The target is an archaeal Mut7-C RNAse domain-containing protein.

Target sequence: MKFVVDGMLGKLTRWLRLAGQNVVYLGDLEVSTETEDKALIRLAEKEDRILLTRDLELHRKAIRCRIKSIYVENEDIAKQLAEISKQIDETIHIDLWNSRCPLCNGRLDSVGKLAVKNEVPQKTFKKHERFWKCTKCNKIYWAGSHWENIAKTSERYERLMEDPSC

Starting minibinder sequence: MKLSEEEKIEIAKQIVKDGKAAGMSDLRIHGAAHRGAMNILMALEEAGASSEYQSDEQENLKDIVRAVLARLKELKAQQ

Computed backbone of the complex, before any changes:
């Protein structure tokens, strides 16, 4: 799925990117404070993105502009995911085979172990066999670097979607 | 150790069948398959499996998990 996210939802942005979602984050944009709302709404329209925001006034502006917008109230990532899915009537599926860089939204490509020999700590290089590199910012990742946190949050999200009383 | 396309599809069908029989939602069936696949790959790495074996198993598991999601969507479209 494709999102555009305000500056107050940085943790959610990183989680969604790791889970395989395409997320443009306000904090990564070079825009003035005065033009932030317009930039978010324009990106949502131009690129067919769902706006995620904690700013009620921005949410109302987006609705008036006929933009898909979710006003996110919870602080807990699993509860935020459930809020979003229930409002858009669509589930968010994990795709760690196509994870995006949590820092910059770049695609991650599989790279050979020898290619990263001098780019990761020696302990990491010895311990792991599978590596990925961000095509945009060049950061290196390996198996399990964020997996346990993603796994715990995804399981909680799934249970919240199955529970009608939430 | 690469599986055929037909073998991957049949494994995915069995995963969906077992999950539905256990009363699991579609979201949970796919999520559990994905977590299971990642746990297997992490266990192989910890056990010192060769890079070739890990690569082949990763391709098999990736294709199976994607086939699970495709099968779930197929069944929903038939309703």
């Amino acid at each position: 799925m494709k999102f555009v996210v305000d500056g107050m939802l940085g943790k959610l942005t990183r989680w969604l990117r790791l889970a395989g979602q395409n997320v443009v984050y306000l904090g990564d944009l070079e825009v003035s404070t005065e033009t932030e709302d317009k930039a978010l709404i324009r990106l949502a329209e131009k690129e067919d993105r769902i706006l995620l925001t904690r700013d009620l006034e921005l949410h109302r502006k987006a609705i008036r502009c006929r933009i898909k917008s979710i006003y996110v109230e919870n602080e807990d990532i699993a509860k935020q995911l459930a809020e979003i899915s229930k409002q858009i009537d669509e589930t968010i599926h994990i795709d760690l085979w196509n994870s995006r860089c949590p820092l910059c939204n770049g695609r991650l490509d599989s790279v050979g172990k020898l290619a990263v020999k001098n780019e990761v700590p020696q302990k990491t290089f010895k311990k792991h066999e599978r590596f990925w590199k961000c095509t945009k910012c060049n950061k290196i990742y390996w198996a399990g670097s964020h997996w346990e946190n993603i796994a715990k949050t995804s399981e909680r999200y799934e249970r919240l979607m199955e529970d009608p009383s939430c | 150790m690469k599986l055929s396309e037909e073998e991957k599809i049949e494994i995915a069908k069995q995963i969906v069948k077992d999950g539905k029989a256990a009363g699991m939602s579609d979201l949970r069936i796919h999520g559990a398959a994905h977590r299971g696949a990642m746990n297997i790959l992490m266990a192989l790495e910890e056990a010192g499996a060769s890079s070739e074996y890990q690569s082949d198993e990763q391709e098999n598991l990736k294709d199976i998990v994607r086939a699970v999601l495709a099968r779930l969507k197929e069944l929903k479209a038939q309703q």

Every structure and every effect on binding described here is a computer prediction, not a measurement.

Problem: In the first trial, do E45Y and Q54E together tend to improve or spoil binding to the target?

Solution: They seem to do neither in the prediction, so the starting design remains the current lead. Glu45, on the binder's second helix, hydrogen-bonds to the target's His128 and the backbone of Glu129, whereas Tyr45 rests against target Arg130 and Ala143. On the third helix, Gln54 only grazes the target and Glu54 makes no lasting contact. The new contacts may roughly offset the lost ones.

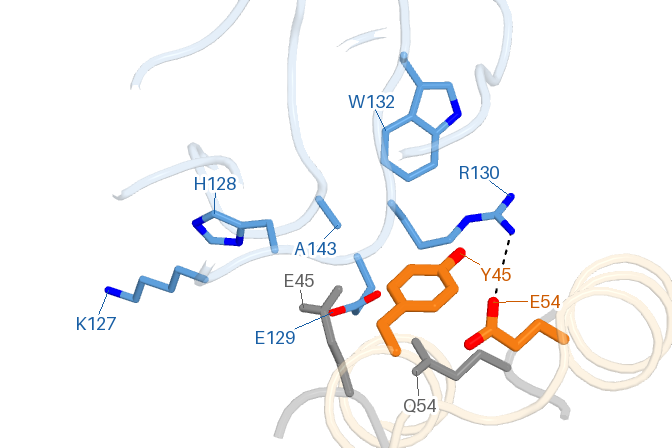
E45Y and Q54E near target His128, Glu129, Arg130 and Ala143, with old side chains gray, new ones orange and target residues blue. Here and below, any dashes link polar atoms that lie close in one sampled model; the description keeps to bonds found in a majority of the models.

Problem: Which bin does E45R belong in: stronger binder, weaker binder or no change?

Solution: A much weaker predicted binder, which is set aside. Glu45 hydrogen-bonds to the target loop containing His128, but with Arg45 the complex cannot be modelled reliably. That loop also carries Lys127 and Arg130, so repulsion between positive charges is a plausible cause.

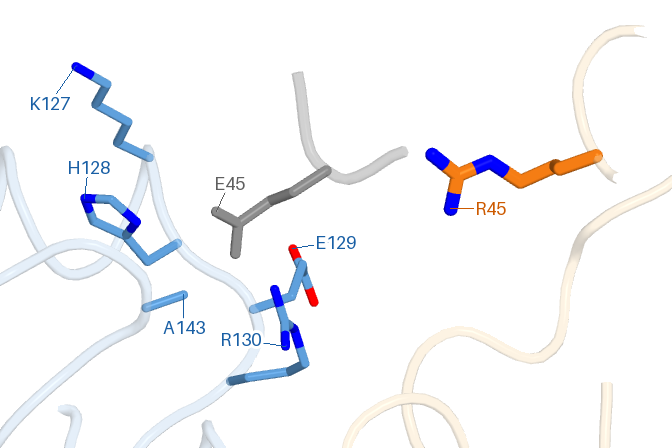
E45R overlaid on the earlier design's pose, near target Lys127, His128 and Arg130.

Problem: Is the E57M variant likely to gain or lose affinity?

Solution: It is predicted to gain affinity and becomes the current lead. Neither glutamate nor methionine at this third-helix position keeps contact with the target, and the binder's Arg35 and Met42 actually lose touch with target Trp147. The contacts do not explain the gain.

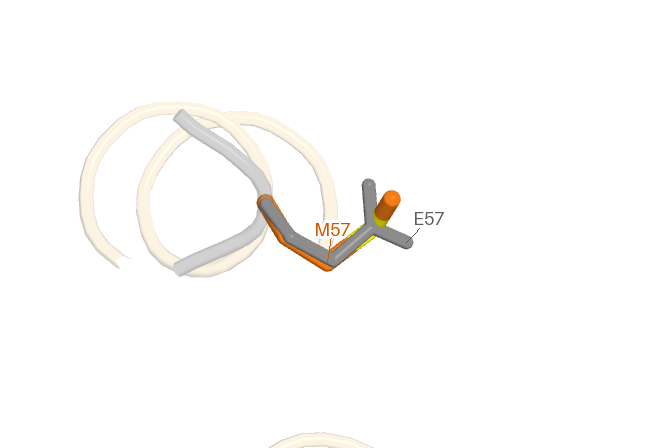
E57M, with no target residue close enough to be drawn.

Problem: What do R35Y and R66N together do to affinity?

Solution: They lower predicted affinity sharply and are discarded. Arg35, on the binder's second helix, lies along a target helix, touching Ala151 and Glu155, hydrogen-bonding to Ser154 and forming a salt bridge with Glu158. Uncharged Tyr35 keeps only the Ala151 contact. Arg66 merely brushes target Asn98, and Asn66 has no steady partner. Position 35 is the likelier cause, although the pair cannot separate the effects.

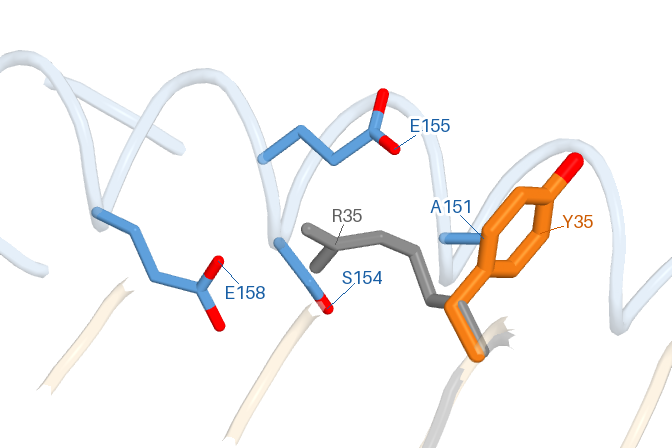
R35Y beside target Ala151, Ser154, Glu155 and Glu158.

Problem: Does combining R35A with K62W tend to improve or spoil binding?

Solution: It tends to spoil predicted binding badly, and the current lead stands. Alanine can neither reach nor pair with target Glu158 as Arg35 does. On the binder's third helix, Lys62 lies against target Trp97, where a bulky tryptophan might crowd the fit. With no trustworthy model of this complex, both explanations remain inferences.

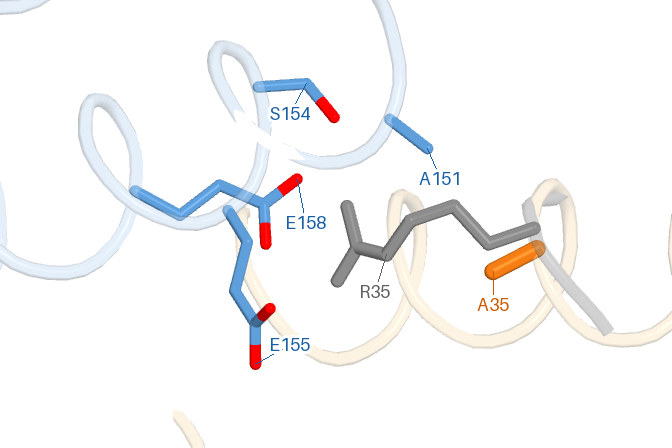
R35A overlaid on the earlier design's pose, beside target Ser154, Glu155 and Glu158.

Problem: Does the combination of N39S, E46K, Y53E and S55A sort as a stronger binder, a weaker binder or no change?

Solution: A stronger predicted binder, so all four substitutions enter the current lead. Positions 39 and 46 lie on the binder's second helix, and 53 and 55 on its third. None holds a steady target contact immediately before or after the change. The benefit may be indirect, but the contacts give no reason for it and no single substitution can take the credit.

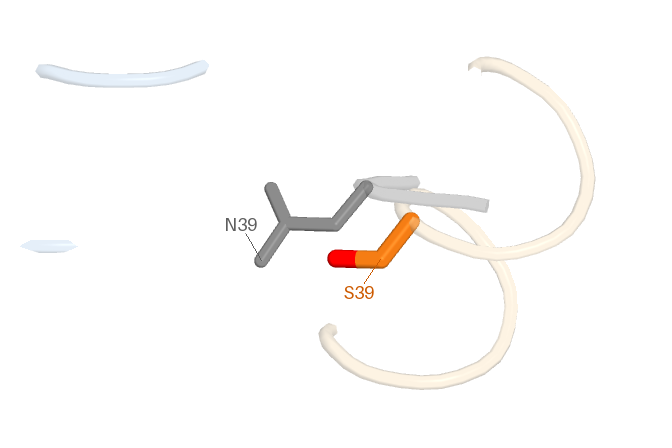
N39S, with no target residue near enough to appear.

Problem: Is a variant carrying H34A and E45L likely to gain or lose affinity?

Solution: It is likely to lose a great deal of predicted affinity and is not kept. The binder's His34, on the second helix, nestles against target Ile94, Leu96 and Trp97, hydrogen-bonding to Trp97 and the Leu96 backbone. Ala34 only skims Leu96, and binder Met38 also loses Trp97. Glu45 is only loosely engaged in the current lead, as is its replacement, so removing the histidine ring probably matters more.

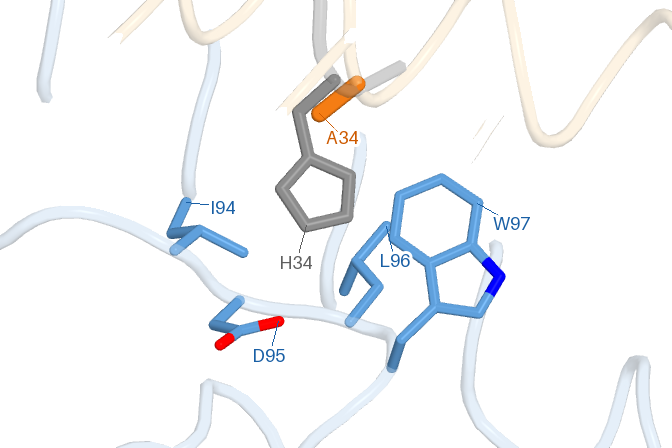
H34A beside target Ile94, Asp95, Leu96 and Trp97.

Problem: What happens to affinity with E45D and Q54Y?

Solution: Predicted affinity rises, and the pair joins the current lead. Glu45 and Gln54 both make only glancing contact with target Arg130. The shorter Asp45 now forms a salt bridge with it and Tyr54 lies against it, while binder Gln58 gives up its hydrogen bond there. An acid and an aromatic ring both suit arginine's flat, positive head, though their separate contributions are unknown.

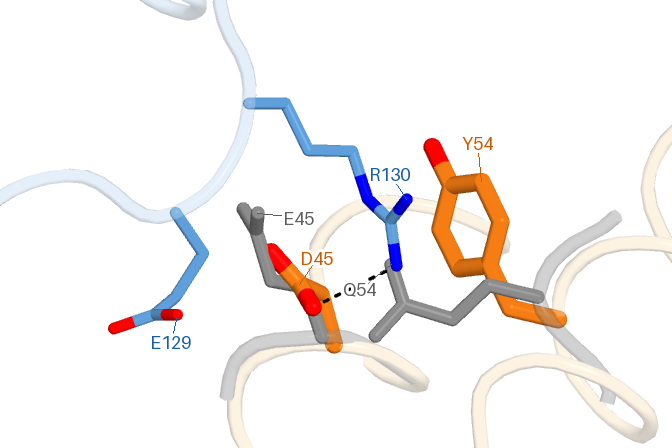
E45D and Q54Y beside target Glu129 and Arg130.

Problem: Do H34Y, R35K, S39L and D45T together tend to improve or spoil binding?

Solution: They tend to spoil it severely in the prediction, and none is retained. Tyrosine is larger than His34, which fits against target Leu96. Lysine keeps the charge of Arg35 but offers less reach toward target Ser154 and Glu158, and threonine cannot replace the salt bridge from Asp45 to target Arg130. Leucine adds bulk where Ser39 grazes target Trp147. No dependable pose emerges to show which change matters.

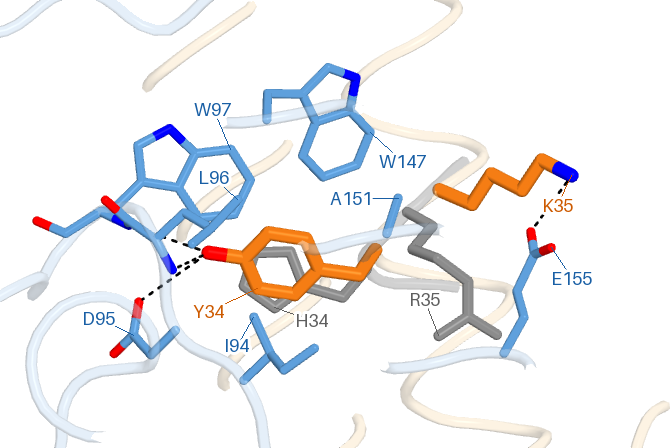
H34Y and R35K near target Ile94, Leu96, Trp97, Trp147 and Glu155.

Problem: Where does R35M fall: stronger binder, weaker binder or no change?

Solution: A far weaker predicted binder, leaving the current lead in place. Met35 touches target Ile94, Leu96 and Ala151, but lacks the arginine's hydrogen bond to Ser154 and salt bridge with Glu158. This substitution isolates position 35, and it suggests that a long, greasy chain cannot stand in for arginine's charged tip.

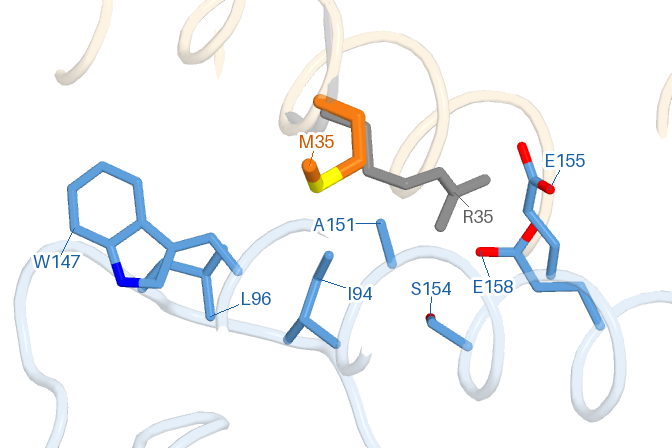
R35M among target Ile94, Leu96, Ala151, Ser154 and Glu158.

Problem: Is the variant with H30V, M38Q, L41M and L69I likely to gain or lose affinity?

Solution: A large loss is expected, so it is dropped. On the binder's second helix, His30 hydrogen-bonds to target His93, which Val30 hardly reaches. Met38 contacts target Leu96, Trp97 and Trp147, while polar Gln38 loses Trp97. Met41 preserves the leucine's contact with Trp97, and Ile69, on the third helix, loses a faint one with His93. Positions 30 and 38 are plausible causes, but neither is tested alone here.

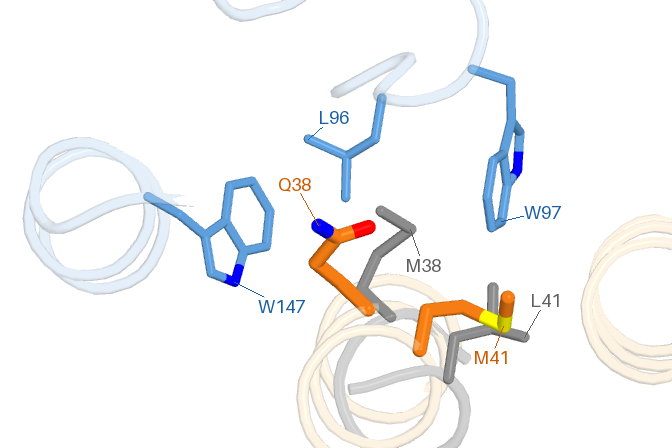
M38Q and L41M beside target Leu96, Trp97 and Trp147.

Problem: What does pairing R28Y with K62P do to affinity?

Solution: It lowers predicted affinity greatly, and the current lead is unchanged. Arg28, early in the binder's second helix, forms a salt bridge with target Glu162 despite the like charge of nearby Arg159. Tyr28 hydrogen-bonds to target Glu155 and Arg159 instead, and binder Ser25 loses its backbone hydrogen bond to Glu162. Pro62 still touches target Trp97, as the lysine does, but proline can distort a helix. Either substitution could be responsible.

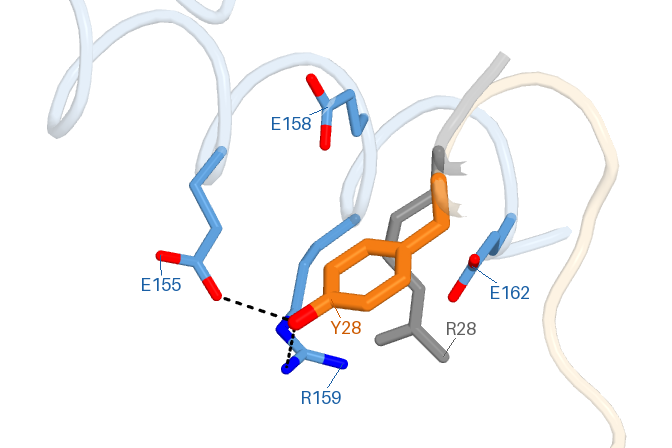
R28Y near target Glu155, Glu158, Arg159 and Glu162.

Problem: Does G31N tend to improve or spoil binding?

Solution: It seems to do neither in the prediction, so the current lead keeps its glycine. Gly31, on the binder's second helix, scarcely meets target Ile94 and Glu158. Asn31 hydrogen-bonds to Ser154, Glu158 and the Ile94 backbone, while binder Arg35 loses contact with target Trp147. New hydrogen bonds need not pay off, perhaps because burying polar groups means stripping away their water.

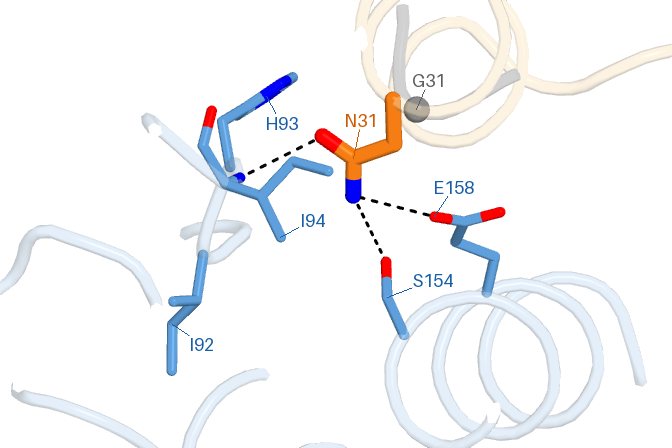
G31N among target Ile94, Ser154 and Glu158.

Problem: Into which bin do L27D, R28Q, R35L and K62P together fall: stronger binder, weaker binder or no change?

Solution: A much weaker predicted binder, and it goes no further. The binder's Leu27 sits among target Thr91, His93, Tyr157, Glu158 and Met161, an unwelcoming place for aspartate's negative charge. Gln28 and Leu35 cannot form the arginines' salt bridges with target Glu162 and Glu158, and Pro62 may strain the third helix. The modelled complex is too uncertain to divide the blame.

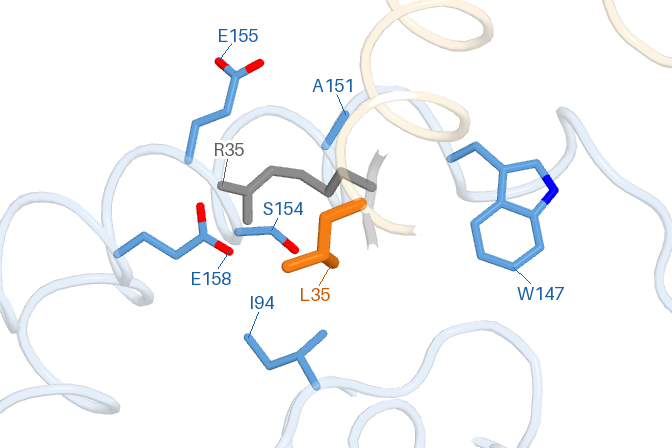
R35L near target Trp147, Ala151, Ser154 and Glu158.

Problem: Is the M38L variant likely to gain or lose affinity?

Solution: It is predicted to lose affinity, so Met38 stays. Leu38 retains target Leu96 and Trp97 but no longer reaches Trp147, with which binder Arg35 and Met42 also lose contact. Methionine's longer, flexible chain probably spans this hydrophobic patch better than branched leucine does.

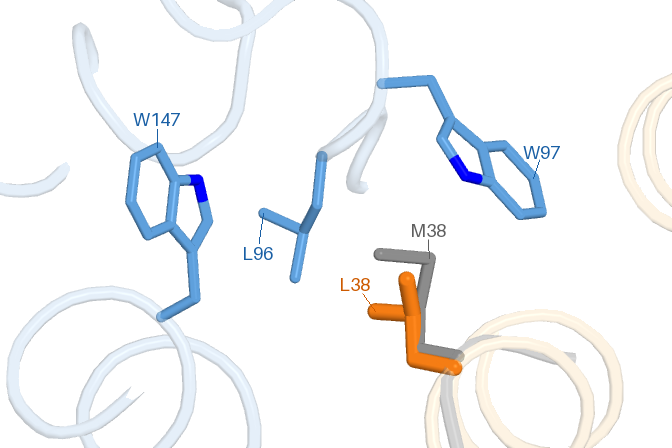
M38L beside target Leu96, Trp97 and Trp147.

Problem: What does L41F do to affinity?

Solution: It lowers predicted affinity steeply and is not adopted. Leu41, on the binder's second helix, rests against target Trp97, whereas Phe41 makes no stable target contact. Binder Asp45 also trades its salt bridge with target Arg130 for hydrogen bonds to His128 and the Glu129 backbone. The larger, rigid ring may not fit the space beside Trp97.

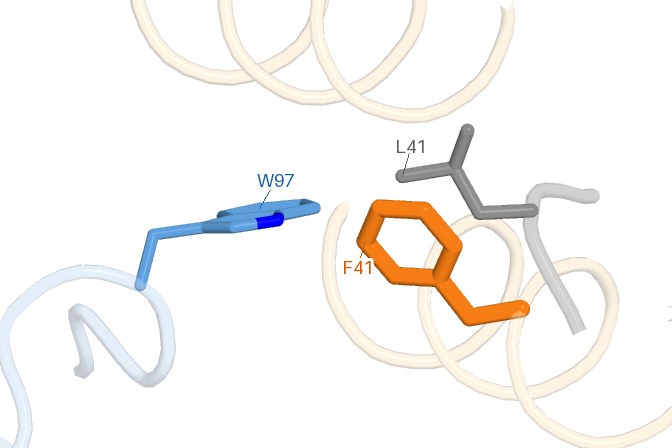
L41F beside target Trp97.

Problem: Do S25T and L27M together tend to improve or spoil binding?

Solution: They tend to spoil predicted binding considerably, and neither is kept. Ser25, in the loop before the binder's second helix, hydrogen-bonds to target Glu162 through both side chain and backbone, and Thr25 loses the backbone bond. Met27 keeps most of the leucine's neighbors but loses target His93, as does binder His30. This end of the interface appears sensitive to shape, although the two effects cannot be separated.

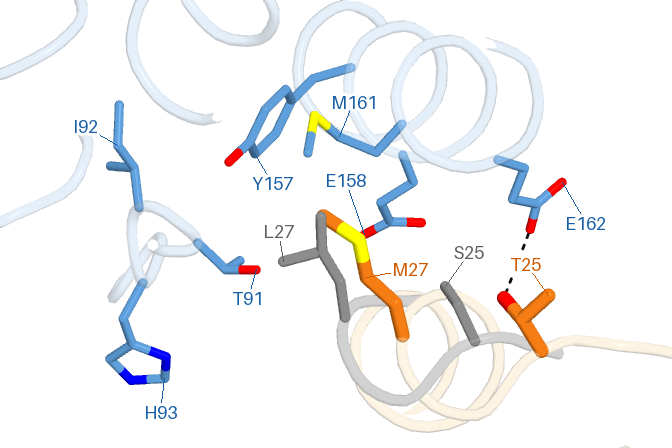
L27M and S25T near target His93, Tyr157, Met161 and Glu162.

The best design overall carries E57M, then N39S, E46K, Y53E and S55A, then E45D and Q54Y. Its predicted binding is far better than that of the starting design, and its interface is modelled with confidence.

Final sequence: MKLSEEEKIEIAKQIVKDGKAAGMSDLRIHGAAHRGAMSILMALDKAGASSEEYADMQENLKDIVRAVLARLKELKAQQ

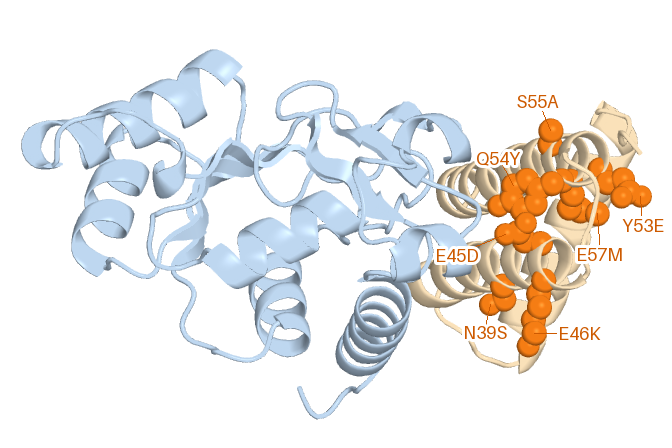
The final complex, with the target pale blue, the binder pale orange and side chains that differ from the start as orange spheres.

The predictions favor a binder whose second helix carries most of the interface. Around the target's Leu96, Trp97 and Trp147, they favor histidine at 34, flexible methionine at 38 and leucine at 41, supported by binder Ala37, Met42 and Lys62. Toward the target's acidic helix, they favor arginine at 35 for Ser154 and Glu158, with Arg28 and Ser25 holding Glu162. Binder Leu27 and His30 meet target His93, while an aspartate at 45 together with a tyrosine at 54 suits target Arg130.

The clearest things to avoid, each computed to weaken binding on its own, are methionine in place of Arg35, arginine at 45, leucine at 38 and phenylalanine at 41. The preferences at 25, 27, 28, 30, 34 and 62 are less certain because they come from combined substitutions. Extra hydrogen bonds at 31 bring no predicted benefit, while some changes away from the contact surface help for reasons the contacts do not reveal.